Scientist: Which surface does this nanobody cover? Its target is a Caulobacter HTH araC/xylS-type domain-containing protein.

Target: MRDRGWSGRLWLGRDWWGFEGASGDSRTHGHLCAQVVAGLNGPVRVETEQGLVEAAVIAIAPGVRHRLLASESLRAVYPRPLGRLARRWNVGGWATPVAAAPTEWTTVLTSERLDEALDAEAALGEAETIDPRLRTVLDALDGDLDLAELAGRVGLSPARLRALALAELAAPLSHWRLWLRLETAMLSVRAGESLAAAAAEAGFVDQSHLNRAMRRFFGVTPLTALQLMGER

Starting binder: EVQLVESGGGLVQPGGSLRLSCAASDYDIEFKRTGWYRQAPGKGREFVAAIKYEGKTFYADSVKGRFTISRDNSKNTVYLQMNSLRAEDTAVYYCAAYASGRFGEFYWGQGTQVTVSS

Predicted structure:
């Protein structure tokens, strides 16, 4: 299955992924990454179980089921979990799962150069401050090591590692593994690897698994993301 | 600033061997993935081989069985042993790496020329 109606540019920032362009009608789904969506040519519309939200900028909390209605011109921003932008925007503390975003975010999202505006906004956020052992685990998490092997690398039991991750990462290690594997796969595709090779290298069982993970996290497939990034 | 430096390229006859090296200038930076890519004149960049943080290796189909990627952590250096070289292996070879702890950062070396010719 392919993404219908998506076209534009997708790029990776240090603390975010960004999309600008036309979006297709997404089906009702939840994804693991928070999403902030701005309409460039009118409001964006998001259906939820509680009804329709329509605004210039909408913030969607991680994991919340929703349907982004098609738009001819929008921007979508996916803050890196625990990154500077996510901290700046207090992603874990949003009171309403889907809501109009603060008015001042409209200025950021409608900036002529979105990437520079997002980097500047992220610079106002605090740096990630997690236990160095968790940082080591996160650096290896996109590989094939299981929890016991990861814990052993940092001198912890599996139970202690799980507890430490719960306390500091705001999301399960499985969510972080998925994010990091997706990052590795997409950067590898941009560097010249085939989707199949990038999937295998990143630890996906096949390209279909990569496609499902990409949709689960961002709502788009790797082929669509590759087309959108392939400008450079 | 992280720099990747390739070496070991050169002119070799078909069937010959070369060993490429890729060294990081800043040994305090640990890479979670390092790989080799190549680009022949007039063609796009092509994946060759990669080695991940835990040591697992990956190869393009065109080089499997002939090329071996390895890493020496004590020297912070990644190697590409190229055997049974063919004319189609002629290209500029680049190493590239993902830095640990740096989201989305992928560093490239300057490249080293490999020419396979009689």
């Amino acid at each position: 299955m392919r993404d219908r109606g998506w076209s534009g540019r997708l790029w990776l920032g240090r603390d975010w992924w960004g999309f600008e362009g036309a979006s297709g009608d997404s089906r009702t789904h939840g994804h693991l990454c928070a999403q902030v969506v701005a309409g460039l040519n009118g409001p964006v519309r998001v259906e939820t179980e509680q009804g329709l939200v329509e605004a210039a900028v909408i913030a969607i909390a991680p994991g919340v089921r929703h349907r982004l209605l098609a738009s001819e011109s929008l921007r979508a921003v996916y803050p890196r979990p625990l990154g500077r932008l996510a901290r700046r925007w207090n992603v874990g503390g949003w009171a309403t799962p889907v809501a109009a975003a603060p008015t001042e975010w409209t200025t950021v999202l409608t900036s002529e150069r979105l990437d520079e505006a997002l980097d500047a906004e992220a610079a106002l956020g605090e740096a990630e401050t997690i236990d160095p052992r968790l940082r080591t685990v996160l650096d290896a998490l996109d590989g094939d090591l299981d929890l016991a092997e990861l814990a052993g690398r940092v001198g912890l039991s599996p139970a202690r590692l799980r507890a430490l991750a719960l306390a500091e990462l705001a999301a399960p290690l499985s969510h972080w593994r998925l994010w990091l594997r997706l990052e590795t796969a997409m950067l590898s595709v941009r560097a010249g690897e085939s989707l199949a090779a990038a999937a295998a290298e990143a630890g996906f069982v096949d390209q279909s698994h990569l496609n499902r993970a990409m949709r689960r996290f961002f709502g788009v497939t790797p082929l669509t993301a590759l087309q959108l990034m392939g400008e450079r | 600033e992280v720099q990747l430096v390739e070496s070991g390229g050169g002119l070799v006859q078909p069937g010959g061997s070369l060993r490429l090296s890729c060294a990081a200038s800043d040994y305090d930076i640990e890479f979670k993935r390092t790989g080799w890519y190549r680009q022949a004149p007039g063609k796009g960049r092509e994946f060759v081989a990669a080695i991940k943080y835990e040591g697992k290796t990956f190869y393009a189909d065109s080089v499997k069985g002939r090329f071996t990627i390895s890493r020496d952590n004590s020297k912070n250096t990644v190697y590409l042993q190229m055997n049974s070289l063919r004319a189609e292996d002629t290209a500029v070879y680049y190493c590239a790496a993902y830095a640990s702890g740096r989201f989305g950062e992928f560093y490239w070396g300057q490249g080293t020329q490999v020419t396979v010719s009689s």

Colleague: It covers helices and loops bearing the target's acidic Asp139, Asp144, Glu183, Glu193 and Glu201, its basic Arg14 and Arg80, and its nonpolar Leu187 and Ala191. Numbering is sequential along each chain, with no antibody scheme. All structures and binding changes here are computed, not measured.

Scientist: Could aspartate in place of Tyr53 and isoleucine in place of Arg102 tighten the binder's hold?

Colleague: No, the predicted hold is far looser. In CDR2, Tyr53 rests on target Ala140, while Arg102 in CDR3 has no steady partner. The candidate cannot be placed reliably, so contacts offer no explanation.

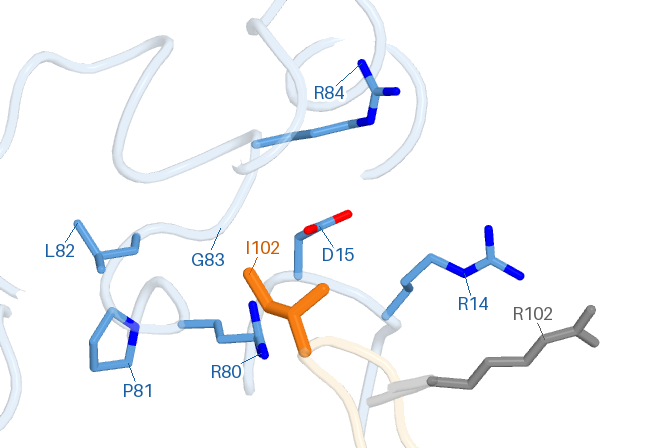
Isoleucine in place of Arg102, overlaid on the earlier pose near target Arg14 and Arg80, with the old side chain gray, the new orange and target residues blue. The close-ups each come from a single predicted structure, whose polar contacts are dashed; the text follows the consensus of the predictions, so the two can differ.

Scientist: Can you tell me whether histidine in place of Arg33, glutamate in place of Tyr53 and glutamine in place of Phe103 damage the interface?

Colleague: Yes, predicted binding suffers greatly, and no dependable pose emerges. Arg33 in CDR1 forms salt bridges with target Glu193 and Glu201, and Phe103 in CDR3 lies against target Arg14, Arg80, Trp179 and Glu183. Losing either could matter.

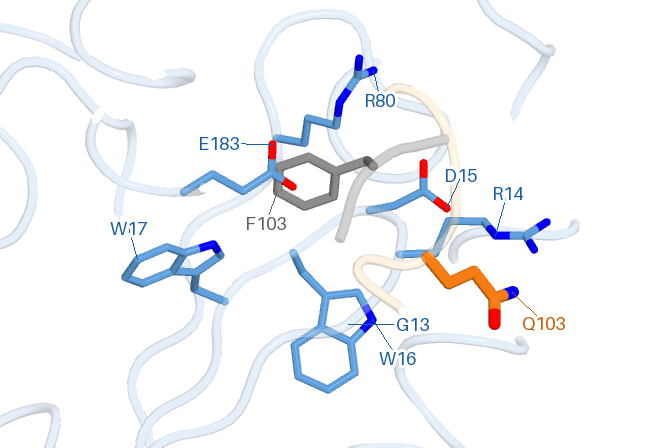
Glutamine in place of Phe103, overlaid near target Arg14, Arg80 and Glu183.

Scientist: How would lysine in place of Glu54 and isoleucine in place of Arg102 change the interaction?

Colleague: They would weaken it sharply, by prediction. Glu54 in CDR2 hydrogen-bonds to the backbone of target Asp144 despite their like charges. Reversing the charge sounds helpful, but without a trustworthy pose the loss goes unexplained.

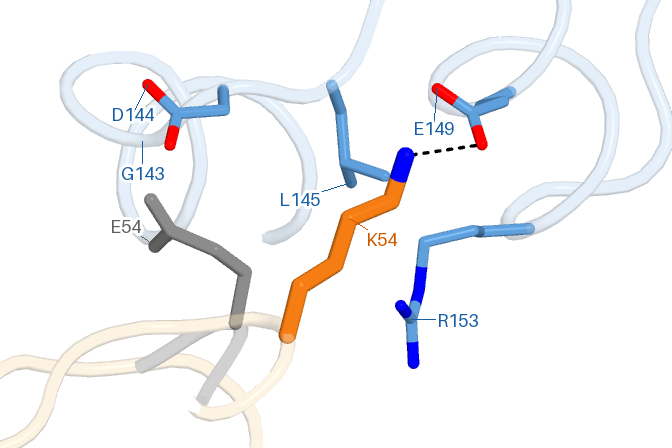
Lysine in place of Glu54, near target Asp144 and Glu149.

Scientist: Could arginine in place of Tyr98 and isoleucine in place of Arg102 give a tighter hold?

Colleague: Yes, a far tighter predicted hold. In CDR3, Tyr98 touches target Thr184, Leu187 and Ser188. Arg98 keeps contact with Thr184 and Leu187 and adds a salt bridge to target Glu183, while Ile102 only grazes target Arg14. The charge pairing plausibly helps, though neither swap is isolated. Both carry forward into the reference, the best design so far.

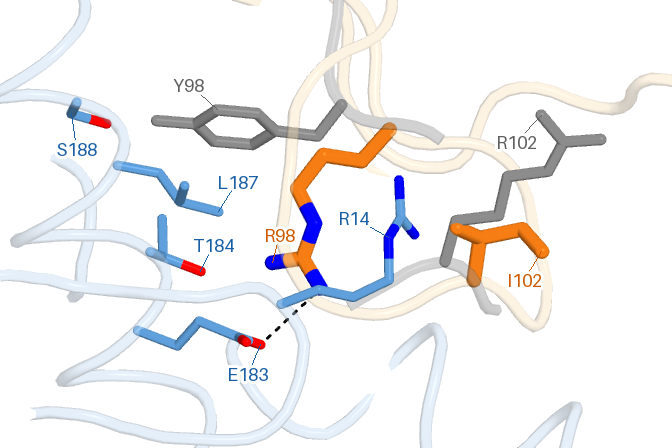
Arginine in place of Tyr98 and isoleucine in place of Arg102, near target Glu183 and Arg14.

Scientist: Do asparagine in place of Arg33 and tyrosine in place of Gly101 damage that interface?

Colleague: Yes, binding is expected to suffer. In CDR3, Tyr101 keeps glycine's backbone bond to target Asp139 and adds packing around target Trp176 and Leu180. But Asn33 trades the salt bridges for a hydrogen bond to target Asp142, which may outweigh that gain.

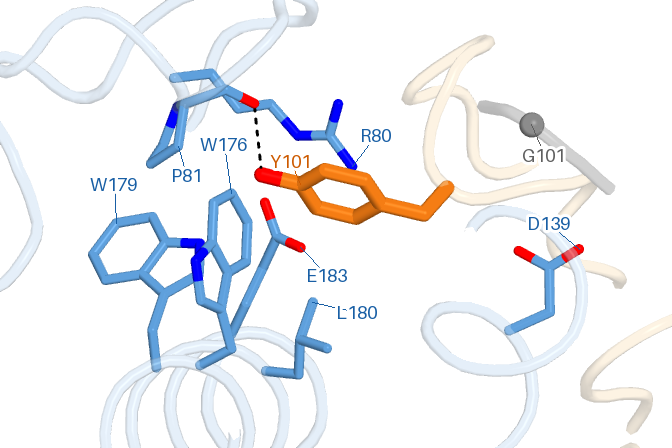
Tyrosine in place of Gly101 near target Trp176 and Leu180, with the old binder overlaid on the new pose.

Scientist: How would serine in place of Phe58 and tryptophan in place of Phe103 affect binding?

Colleague: Modelled binding would weaken greatly. In CDR2, Phe58 covers target Ala200 and Glu201, whereas serine reaches only Glu201. Trp103 meets target Arg14 and Asp15, abandoning Arg80, Leu138 and Leu180, and binder Gly104 loses its bond to target Glu183. The larger ring may displace the loop.

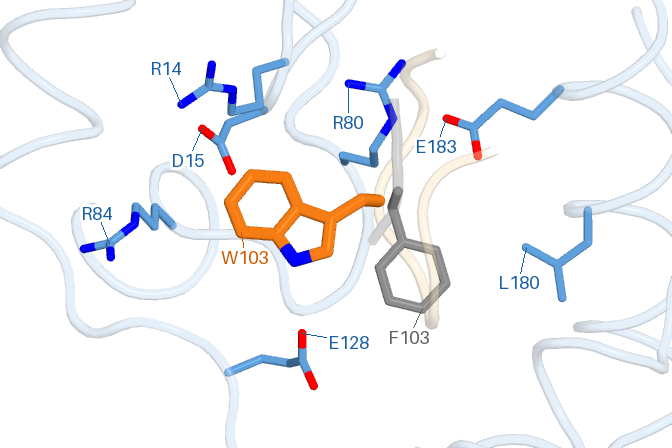
Tryptophan in place of Phe103, near target Arg14, Asp15 and Arg80.

Scientist: Could isoleucine in place of Glu54, valine in place of Arg98 and serine in place of Phe106 tighten the hold?

Colleague: No, the computed hold is far looser, with the pose uncertain. Valine cannot form the salt bridge to target Glu183, and serine lacks the CDR3 ring that covers target Leu187 and Ala191. Either loss might contribute.

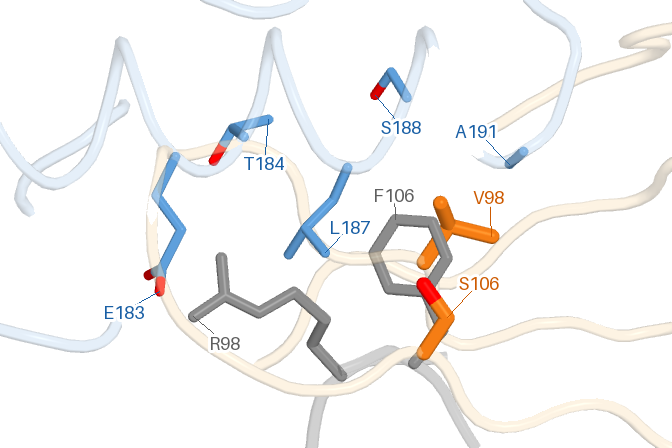
Valine in place of Arg98 and serine in place of Phe106, overlaid near target Glu183 and Leu187.

Scientist: Would tyrosine in place of both Lys52 and Glu54, plus phenylalanine in place of Gly104, harm the interface?

Colleague: Yes, predicted binding suffers badly. In the reference, Lys52 in CDR2 bonds to the backbones of target Asp142 and Glu201, and Gly104 in CDR3 to target Glu183. Bulky rings may not fit, but there is no reliable pose to check.

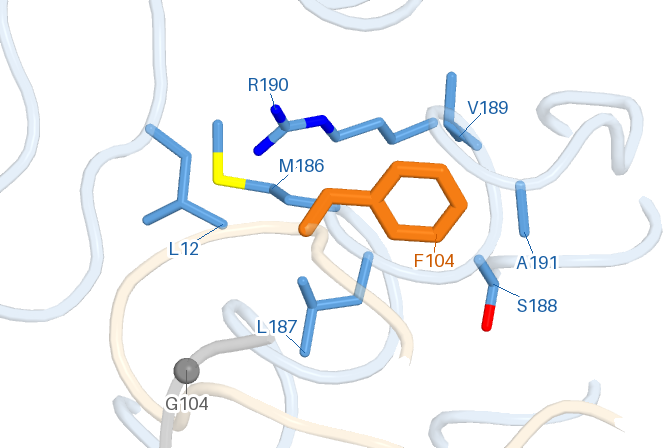
Phenylalanine in place of Gly104, overlaid near target Leu187 and Arg190.

Scientist: What would methionine in place of Arg33 and glutamine in place of Glu54 do to the interaction?

Colleague: They would weaken it greatly in the prediction, leaving the pose unresolved. Glu54 only leans on target Leu145 here, so the likelier cost is uncharged methionine's inability to pair with target Glu193 and Glu201.

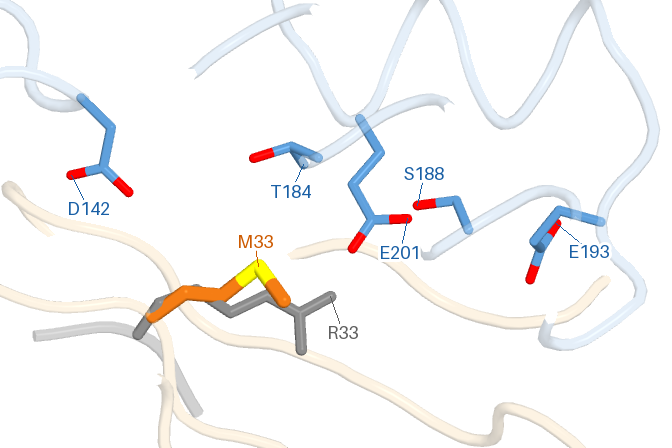
Methionine in place of Arg33, near target Glu193 and Glu201.

Scientist: Could asparagine in place of both Gly101 and Gly104 give a tighter hold?

Colleague: Yes, a tighter hold is predicted. The glycines offer only backbone bonds. Asn101 adds hydrogen bonds to target Arg80, Leu138 and Asp142, while Asn104 bonds to the backbones of target Gly13 and Arg14 and nestles against Glu183 and Leu187. Small polar side chains seem to suit these polar surroundings, though the credit cannot be divided. Both join the reference.

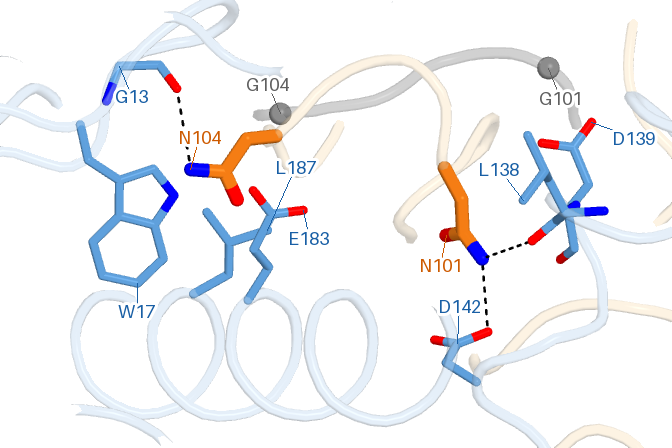
Asparagine in place of Gly101 and Gly104, near target Gly13, Asp139 and Glu183.

Scientist: Can you say whether arginine in place of Tyr53, threonine in place of Asn101 and methionine in place of Phe103 damage the interface?

Colleague: Yes, computed binding suffers heavily. Tyr53 now rests on target Leu145, and Phe103 on target Arg14 and Ala127. Removing both rings may cost packing, but the new contacts cannot be assigned.

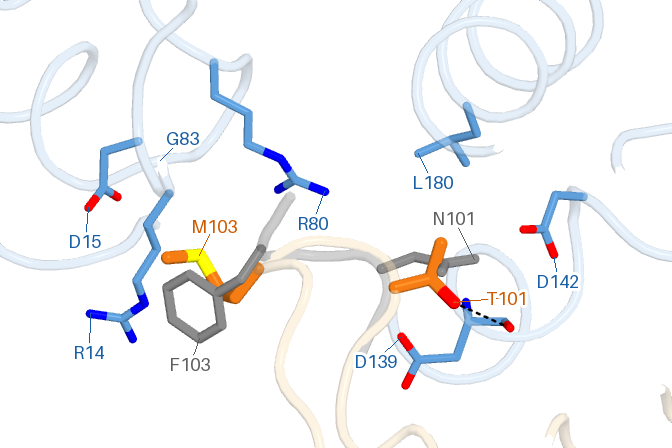
Threonine in place of Asn101 and methionine in place of Phe103, near target Asp139 and Arg14.

Scientist: How would lysine in place of Glu54 and glycine in place of Asn101 change the interaction?

Colleague: They are predicted to weaken it. Glu54 sits near the like charges of target Asp144 and Glu149, and lysine gains a salt bridge to Glu149. Gly101, however, keeps only backbone bonds to target Arg80 and Asp139, perhaps losing more than lysine supplies.

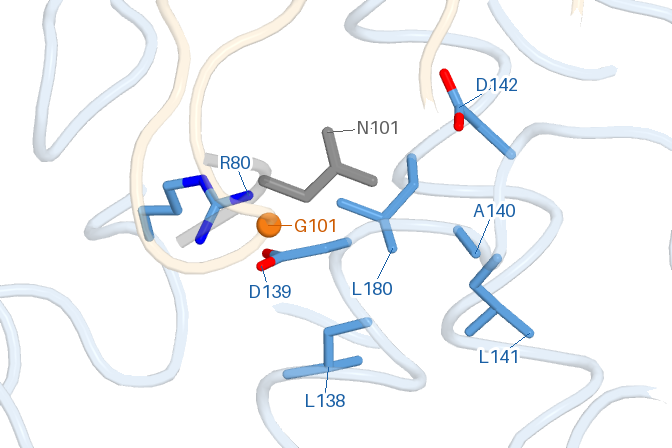
Glycine in place of Asn101, near target Arg80, Asp139 and Asp142.

Scientist: Could serine in place of Arg33 and proline in place of Ser100 tighten the hold?

Colleague: No, the modelled hold is far looser. Ser33 loses the salt bridges and scarcely reaches target Glu201, while Pro100 in CDR3 loses serine's hydrogen bond to target Asp139. Both changes probably leave acidic groups short of partners.

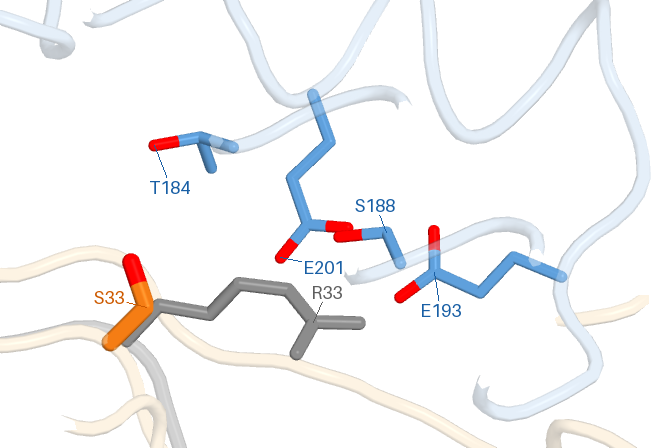
Serine in place of Arg33, near target Glu193 and Glu201.

Scientist: Do methionine in place of Phe103, alanine in place of Asn104 and tyrosine in place of Phe106 hurt the interface?

Colleague: Yes, expected binding drops steeply. Met103 merely brushes target Arg14, Ala104 loses the bonds to target Gly13 and Arg14, and Tyr106 keeps target Leu187 and Ala191 but not Ser188. Loosening around the target's Arg14 loop may be responsible.

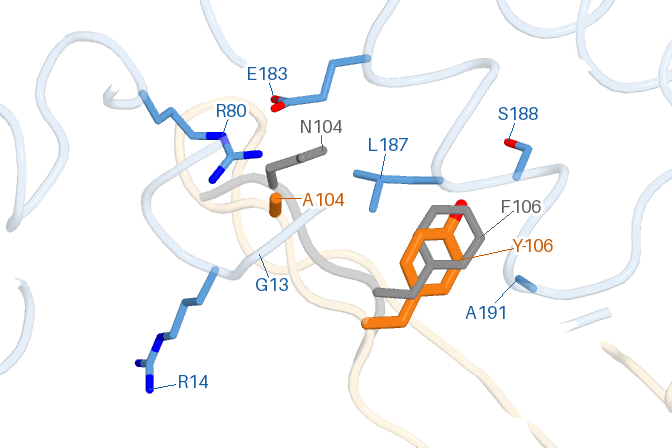
Alanine in place of Asn104 and tyrosine in place of Phe106, near target Gly13, Arg14 and Leu187.

Scientist: How would aspartate in place of Tyr53, lysine in place of Glu54 and glycine in place of Asn101 change the interaction?

Colleague: They would strengthen it, by prediction, making this the reference. Where Tyr53 only touches target Leu145, Asp53 hydrogen-bonds to the backbones of target Asp144 and Leu145. Lys54 again pairs with target Glu149, and Gly101 keeps just backbone bonds. Only Asp53 separates this from the losing candidate with Lys54 and Gly101, so it earns the credit here. Earlier candidates with an acid at 53 fare badly but retain Glu54, so a neighbouring lysine may offset repulsion from target Asp144.

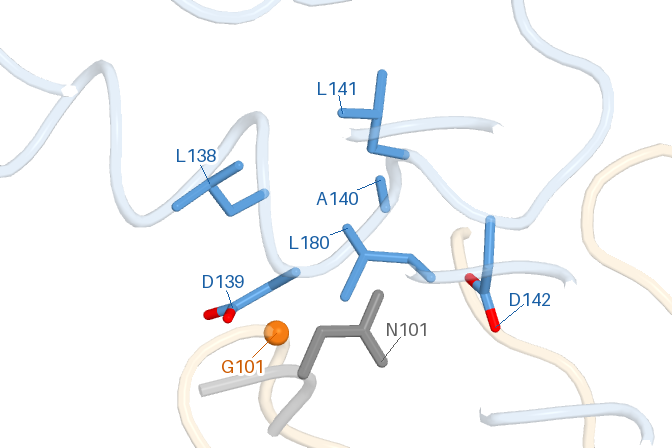
Glycine in place of Asn101, near target Leu138, Asp139 and Asp142.

Scientist: Which design is best overall?

Colleague: That candidate, predicted to bind far better than the start. It carries Asp53, Lys54, Arg98, Ile102 and Asn104.

Its sequence: EVQLVESGGGLVQPGGSLRLSCAASDYDIEFKRTGWYRQAPGKGREFVAAIKDKGKTFYADSVKGRFTISRDNSKNTVYLQMNSLRAEDTAVYYCAARASGIFNEFYWGQGTQVTVSS

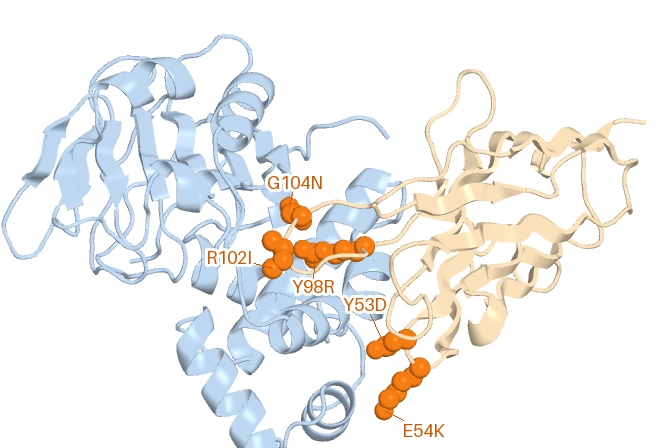
The final complex, with the target pale blue, the binder pale orange and side chains differing from the start as orange spheres.

Scientist: What does this target want from a binder?

Colleague: The predictions favor positive side chains facing its glutamates: binder Arg33 at Glu193 and Glu201, Arg98 at Glu183, and Lys54 at Glu149, the last only alongside Asp53. They favor short hydrogen-bonding groups against the target's loop backbones, as with binder Asp53 and Asn104, and phenylalanines at binder 103 and 106 covering target Arg14 and the Leu187–Ala191 patch. Binder 101 accommodates glycine or asparagine. They argue against replacing Arg33 or Phe103, or putting bulky rings at binder 52, 54 and 104, though these warnings all rest on combined swaps.